Student: The target is a single-stranded DNA-binding protein from Cryobacterium, possibly one domain of it: MTLHTQQSLSGFIASDPQQSVTENGETRFYVRVGQPHFRREDSGSFTVLEPSFHDLVAYRATADRALTRFAKGDSFVAEGYVRNFQFERDGEVVNREEFVAKKIGHDLARTNYDVDRTRRAVAGTERDALAAQKAVLLEAEHARAGSAVLGM

The starting binder is a nanobody: AVQLQASGGGFVQPGGSLRLSCAASGFTISTYDFGWFRQAPGKEREFVSYITARLGTTYYADSVKGRFTISRDNSKNTVYLQMNSLRAEDTATYYCAKAKGNPYPGMIESKSYWGQGTQVTVSS

This is the structural model for those sequences.
Amino acid sequence: MTLHTQQSLSGFIASDPQQSVTENGETRFYVRVGQPHFRREDSGSFTVLEPSFHDLVAYRATADRALTRFAKGDSFVAEGYVRNFQFERDGEVVNREEFVAKKIGHDLARTNYDVDRTRRAVAGTERDALAAQKAVLLEAEHARAGSAVLGM
Amino acid sequence: AVQLQASGGGFVQPGGSLRLSCAASGFTISTYDFGWFRQAPGKEREFVSYITARLGTTYYADSVKGRFTISRDNSKNTVYLQMNSLRAEDTATYYCAKAKGNPYPGMIESKSYWGQGTQVTVSS
Repeated sequence: MTLHTQQSLSGFIASDPQQSVTENGETRFYVRVGQPHFRREDSGSFTVLEPSFHDLVAYRATADRALTRFAKGDSFVAEGYVRNFQFERDGEVVNREEFVAKKIGHDLARTNYDVDRTRRAVAGTERDALAAQKAVLLEAEHARAGSAVLGM
Repeated sequence: AVQLQASGGGFVQPGGSLRLSCAASGFTISTYDFGWFRQAPGKEREFVSYITARLGTTYYADSVKGRFTISRDNSKNTVYLQMNSLRAEDTATYYCAKAKGNPYPGMIESKSYWGQGTQVTVSS
């Protein structure tokens, strides 16, 4: 059985995220992204070079989540593919490439965050009882959060 | 409260040396990357130097490589910038910042506390 892989892109968010809607009514996420470049010195240090900049887009559920979770400055890792297309600008044919992110996440090594592992309630008779038990626990959590910090 | 305070600036002749300090309070520096940045009047803030948390890998702007050295002392919760062979064009307010994992100024400005800068003036 062969290991299946996809293209990846990593870097940093270089512009404020932009929202648009496709012709089919799908949410579109667009940003400029930067890739850092370095020259390794004999000393073992690095000289920082000019970054390269590229277009990154995402669609549908990925876009919906990215629009509220990424900001200029964030480091990211994305899985997807490169798309090439042409259009006219001021009478000239312009070739563009963009990375279409099927998946995008924060770069773990360059981001401080916590993962929320709270489980959702599930349907079913036994699972309805579990959901009721969880609702009681969440109510207790809200009481604690209301005394110190707004809960989530 | 998380705070960074840069100090050690002053007036110096060309060819002179200064050491800047960036003291952190409200958090421990050992798990964070740090950068030094500078801004001359009428100019945009520019990258100077950067040090990573785990490996201590150092990065420099081309204009300062070989003259400046970034270091950290975890026991003093402080990051340093040793500046040698100073030139007039090094005149600026110097800032330290807790970094987001890359050395580009536009990336740090939106999310980091810059703290008070320290003035370095290299007079001819």

How does it sit on the target?

Tutor: All structures and binding outcomes here are computational predictions, not measurements. Numbering runs sequentially along each chain, not by an antibody scheme.

The binder's CDR2 and adjoining framework lie along a target strand. Binder Thr58 and Tyr60 form backbone hydrogen bonds with target Phe46, and Tyr60 also with Val48. Binder Asp62 and Lys65 form salt bridges with target Arg39 and Glu41, respectively. CDR3 covers the surface around target Phe12 and reaches Asp74 and Arg110. This design is our initial running best.

Student: Binder Tyr59, in CDR2, rests against target Phe38, Phe46 and Val48. What does Y59V do?

Tutor: The variant is much less likely to bind, by the model, and has no reliable pose. Valine is hydrophobic, but probably too short to cover the patch as a ring does.

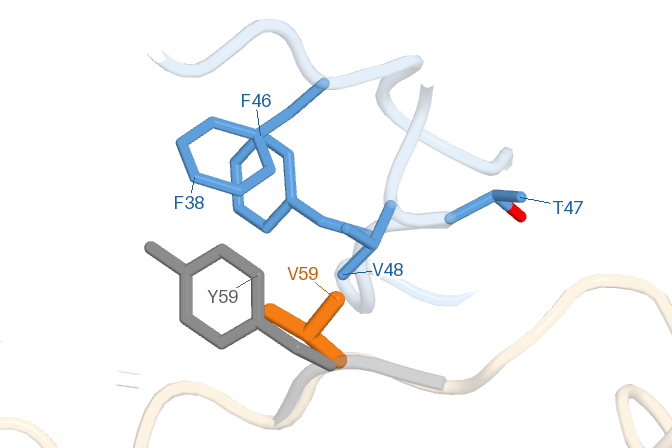
Y59V overlaid on the earlier pose, with the old side chain gray, the new one orange, and target Phe38, Phe46 and Val48 blue. Each close-up shows one of several predicted models, with close polar atoms joined by dashes; a bond that most other predictions lack is treated as absent in the text.

Student: In CDR3, Tyr104 touches target Phe12, Pro36, Val48 and Pro51 and hydrogen-bonds to the Leu49 backbone. Binder Met107 meets target Phe12 and Gly73. What about Y104R/M107W?

Tutor: The calculation strongly disfavors the pair and cannot place the binder with confidence. Arginine may put a charge on a nonpolar surface, or tryptophan may crowd its neighbors; their effects cannot be separated.

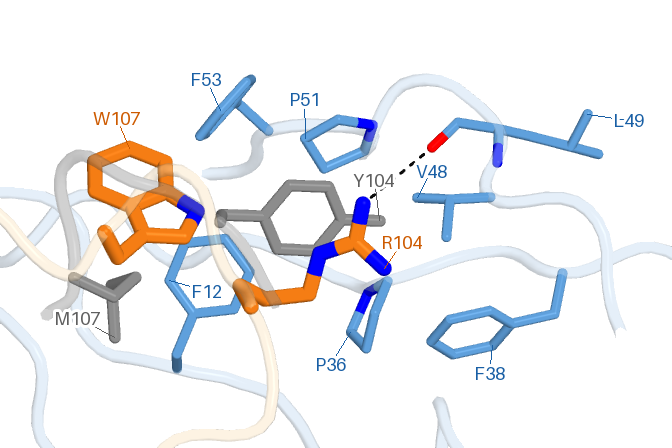
Y104R/M107W with target Phe12, Pro36, Val48, Leu49 and Pro51.

Student: And Y59I, where the tyrosine meets target Phe38, Phe46 and Val48?

Tutor: It is predicted to bind far more weakly, with no dependable pose. Isoleucine is larger than valine, but presumably still a poor match for a flat aromatic face.

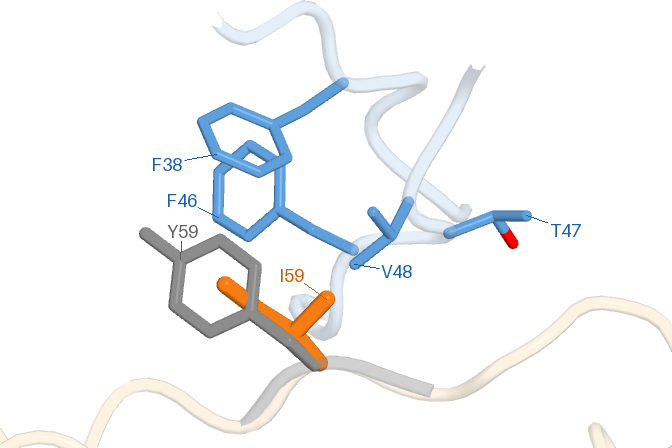
Y59I overlaid on the earlier pose, beside target Phe38, Phe46 and Val48.

Student: T58E/Y59H replaces that tyrosine along with binder Thr58, whose backbone pairs with target Phe46. How does it fare?

Tutor: It is predicted to destabilize the complex greatly, and its contacts are uncertain. Histidine's ring may be too small and polar for the patch, though the glutamate could also contribute.

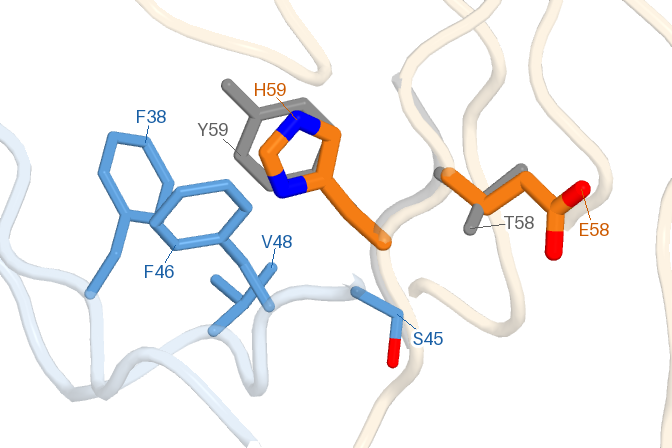
T58E/Y59H overlaid on the earlier pose, near target Phe38, Ser45, Phe46 and Val48.

Student: In CDR3, Lys100 forms a salt bridge with target Asp74, and the Gly101 backbone hydrogen-bonds to target Arg110. What happens with K100D/G101D?

Tutor: The pair is predicted to be very damaging, and no trustworthy pose emerges. Negative charge near target Asp74 could be repelled, and losing glycine could strain the loop.

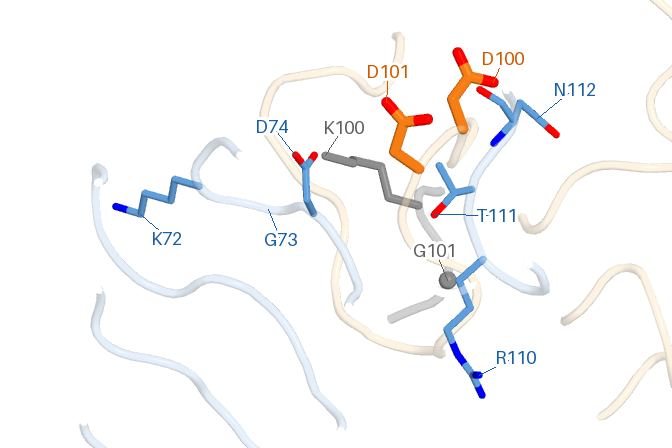
K100D/G101D overlaid on the earlier pose, near target Lys72, Asp74 and Arg110.

Student: What if Y59W replaces the ring lying against target Phe38, Phe46 and Val48?

Tutor: By the model, binding becomes far less likely, and the placement is unreliable. Aromatic character alone seems insufficient, perhaps because tryptophan is too bulky. The start remains the running best.

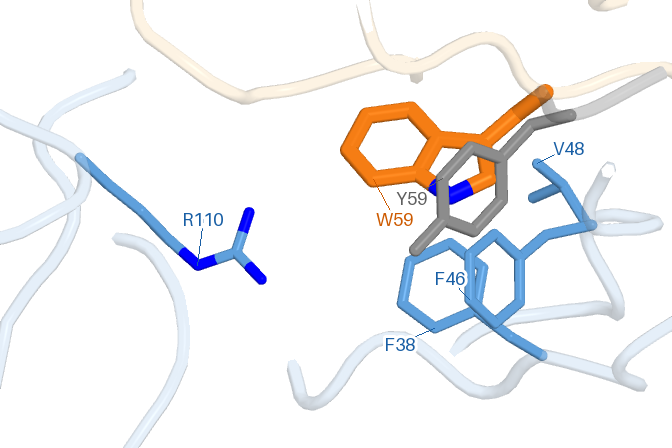
Y59W with target Phe38, Phe46, Val48 and Arg110.

Student: K100S/M107Y changes the lysine paired with target Asp74 and the methionine on target Phe12 and Gly73. What is the result?

Tutor: This variant is predicted to bind more tightly and becomes the running best. Binder Ser100 only grazes target Ser75 and Arg110. Binder Tyr107 lies against target Phe12, Ala14, Phe53 and Lys72, and its backbone hydrogen-bonds with that of Gly73. Broader packing or a less crowded loop might outweigh the lost salt bridge, but neither substitution can be credited alone.

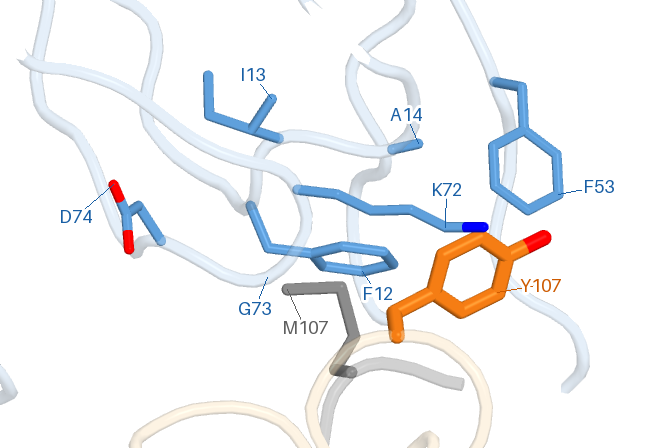
M107Y with target Phe12, Ala14, Phe53, Lys72 and Gly73.

Student: On that background, Y59V/Y104I replaces the binder's tyrosines at target Phe46 and Phe12, respectively. How does it compare?

Tutor: It is heavily disfavored by the calculation, with no settled pose. Y59V was already very damaging alone in the predictions, so this says little about isoleucine at 104.

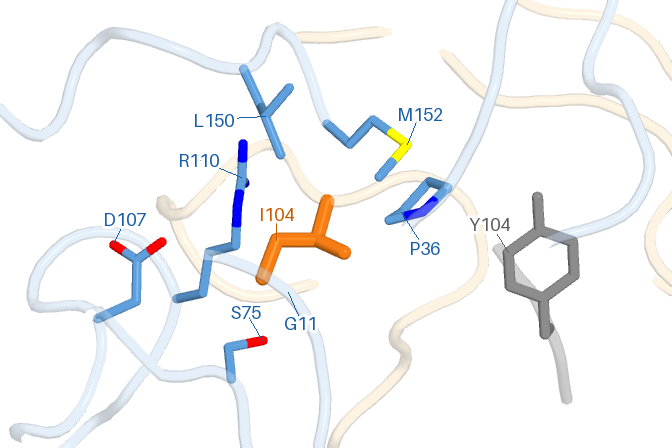
Y104I overlaid on the earlier pose, with target Gly11, Pro36, Ser75 and Arg110.

Student: And Y59W, at the target's Phe38, Phe46 and Val48 patch, now that the binder carries Ser100 and Tyr107?

Tutor: Again, much weaker binding is predicted, without a credible pose. The altered CDR3 apparently does not compensate for a poorly fitting ring in CDR2.

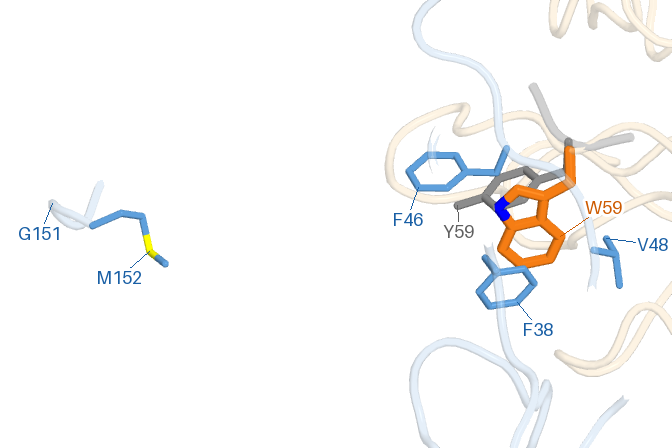
Y59W with target Phe38, Phe46 and Val48.

Student: Binder Asp33, in CDR1, has no consistent target contact, while Thr58 pairs with the backbone of target Phe46. What does D33W/T58N do?

Tutor: It is predicted to be tolerated, with essentially no change, and is not carried forward. Binder Trp33 reaches target Arg110, and Asn58 keeps the hydrogen bond, presumably because that bond uses only backbone atoms. An added contact need not bring a net gain.

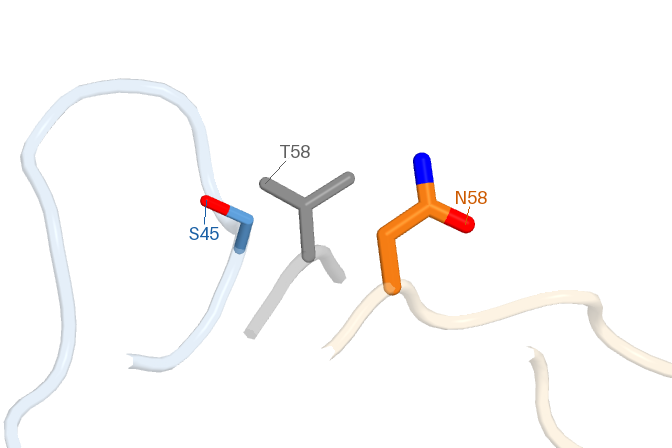
T58N beside target Ser45.

Student: Binder Lys111, in CDR3, just brushes target Asp74. What about K111Y?

Tutor: The substitution is predicted to stabilize the complex and joins the running best. Tyr111 itself makes no lasting target contact, but the pose shifts. The backbone of binder Asn102 gains hydrogen bonds to target Arg110, and binder Tyr104 meets target Gly11. Meanwhile Asn102 leaves target Phe12, and binder Pro103 and Tyr104 leave target Val48. The benefit seems indirect, perhaps arising from the way CDR3 settles.

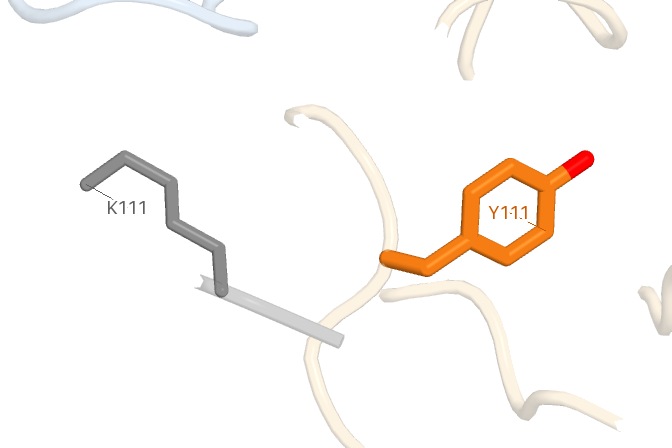
K111Y with the old binder overlaid on the new pose and no target residue near enough to draw.

Student: In this pose, binder Tyr59 still contacts target Phe38, Phe46 and Val48. How does Y59R do?

Tutor: It is predicted to be severely damaging, leaving no reliable picture of the interface. Arginine can stack on aromatic rings, but its charge and flexibility probably suit this nonpolar patch poorly.

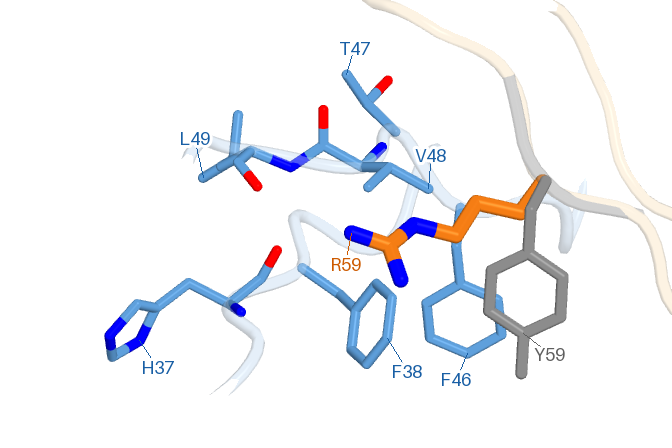
Y59R overlaid on the earlier pose, near target Phe38, Phe46 and Val48.

Student: Binder Tyr107 now touches target Phe12, Ala14 and Gly73. What happens when Y107M restores methionine?

Tutor: The calculation favors it, making this the running best. Met107 nestles against target Phe12, Lys72 and Gly73. Binder Asn102 adds a hydrogen bond to target Arg110, and binder Tyr104 trades target Gly11 and Arg110 for Val48 and Pro51. Binder Lys65 loses its salt bridge with target Glu41.

Flexible methionine may let the loop seat better. The earlier gain from K100S/M107Y did not establish that tyrosine is preferable, although the background has also changed since.

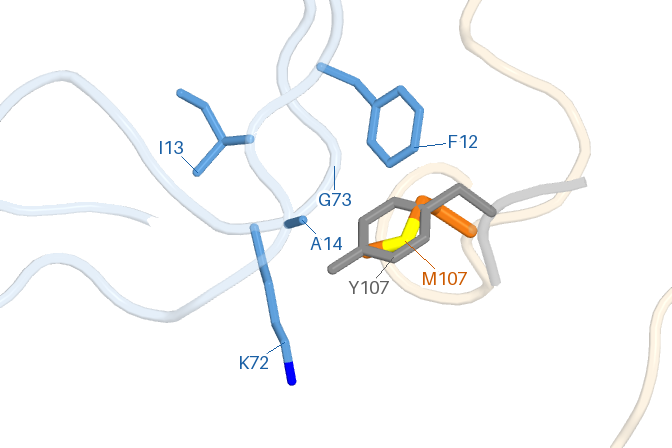
Y107M with target Phe12, Ala14, Lys72 and Gly73.

Student: Binder Pro103 lightly contacts target Gly73, Ser75 and Arg110, and Met107 sits on target Phe12, Lys72 and Gly73. What about P103W/M107S?

Tutor: This variant is far less likely to bind, by the model. The pose moves, and although the Trp103 backbone hydrogen-bonds to target Ser75, Ser107 has no stable contact. Binder Asn102 loses hydrogen bonds to target Arg110, while the salt bridge from binder Lys65 to target Glu41 returns. Losing methionine's packing, proline's rigidity or both could be responsible.

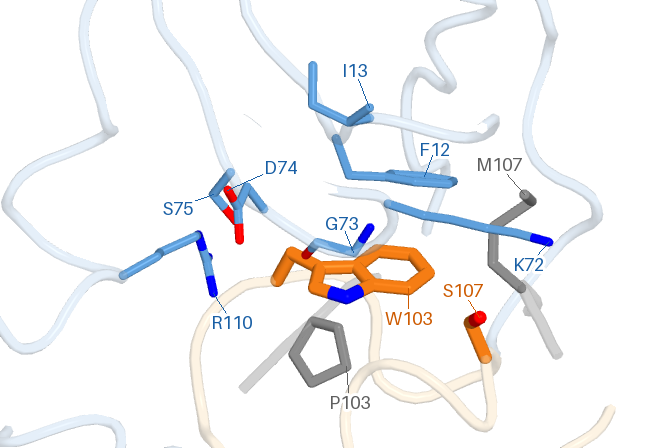
P103W/M107S with target Phe12, Lys72, Gly73, Ser75 and Arg110.

Student: Binder Ser100 makes only glancing contact with target Arg110 and Asn112. What does S100P do?

Tutor: It is predicted to destabilize the complex markedly. Pro100 skims target Asn112, binder Asn102 loses its backbone pairing with target Arg110, and binder Tyr104 comes off target Phe38, although binder Lys65 regains its salt bridge. Proline probably restricts the backbone in a way that displaces residues farther along the loop.

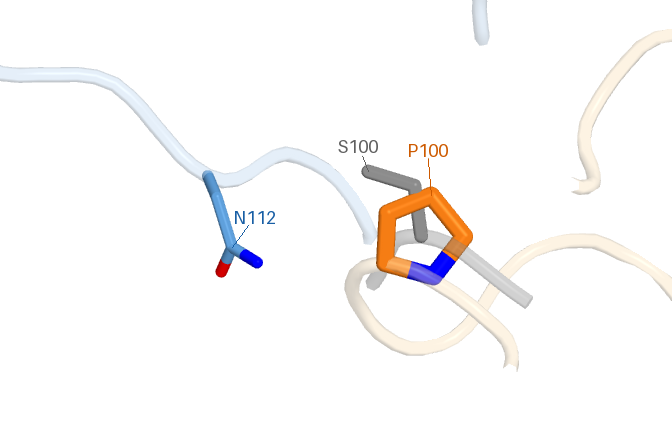
S100P beside target Asn112.

Student: And S100T, at that same serine near target Arg110 and Asn112?

Tutor: It is predicted to bind about as well, so the running best keeps serine. Thr100 makes the same faint contacts, though binder Met107 loses touch with target Gly73. A similar small polar residue likely preserves the loop's shape.

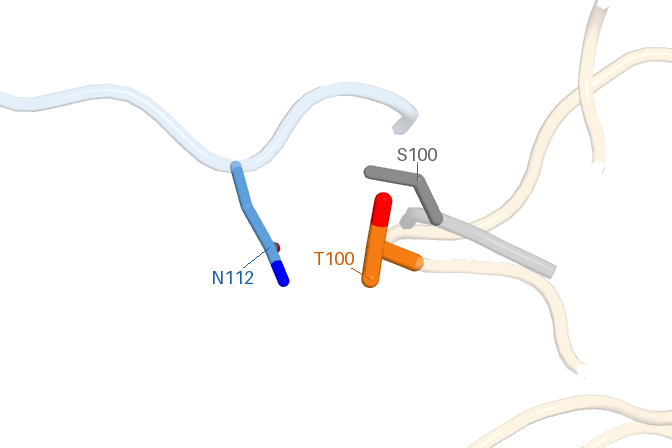
S100T beside target Asn112.

Student: Which design is best overall?

Tutor: The one carrying K100S/K111Y, with methionine back at 107. It is predicted to bind much more tightly than the start, and its interface is modelled with confidence: AVQLQASGGGFVQPGGSLRLSCAASGFTISTYDFGWFRQAPGKEREFVSYITARLGTTYYADSVKGRFTISRDNSKNTVYLQMNSLRAEDTATYYCAKASGNPYPGMIESYSYWGQGTQVTVSS

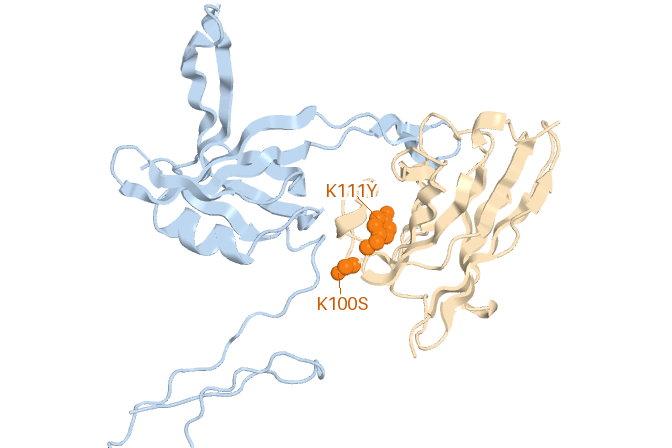
The final complex, with the target pale blue, the binder pale orange, and the K100S/K111Y side chains as orange spheres.

Student: What does this target want from a binder?

Tutor: The predictions favor backbone pairing of binder residues 58 and 60 with the target strand at Phe46 and Val48, flanked by an acidic Asp62 facing target Arg39. They strongly favor binder Tyr59 against target Phe38, Phe46 and Val48. Valine, isoleucine, tryptophan and arginine are each disfavored there, as is histidine together with T58E.

In CDR3, they favor aromatic Tyr104 among target Phe12, Pro36, Phe38, Val48 and Pro51, and flexible, hydrophobic Met107 beside target Phe12. The best model also has binder Asn102 hydrogen-bonded to target Arg110 and binder Glu109 paired with target Lys72. Serine or threonine at binder position 100 and tyrosine at 111 are favored despite little direct contact, probably through loop shape. The calculations argue against proline at 100, aspartates at both 100 and 101, and the paired substitutions that remove Tyr104 or replace Pro103 and Met107 together.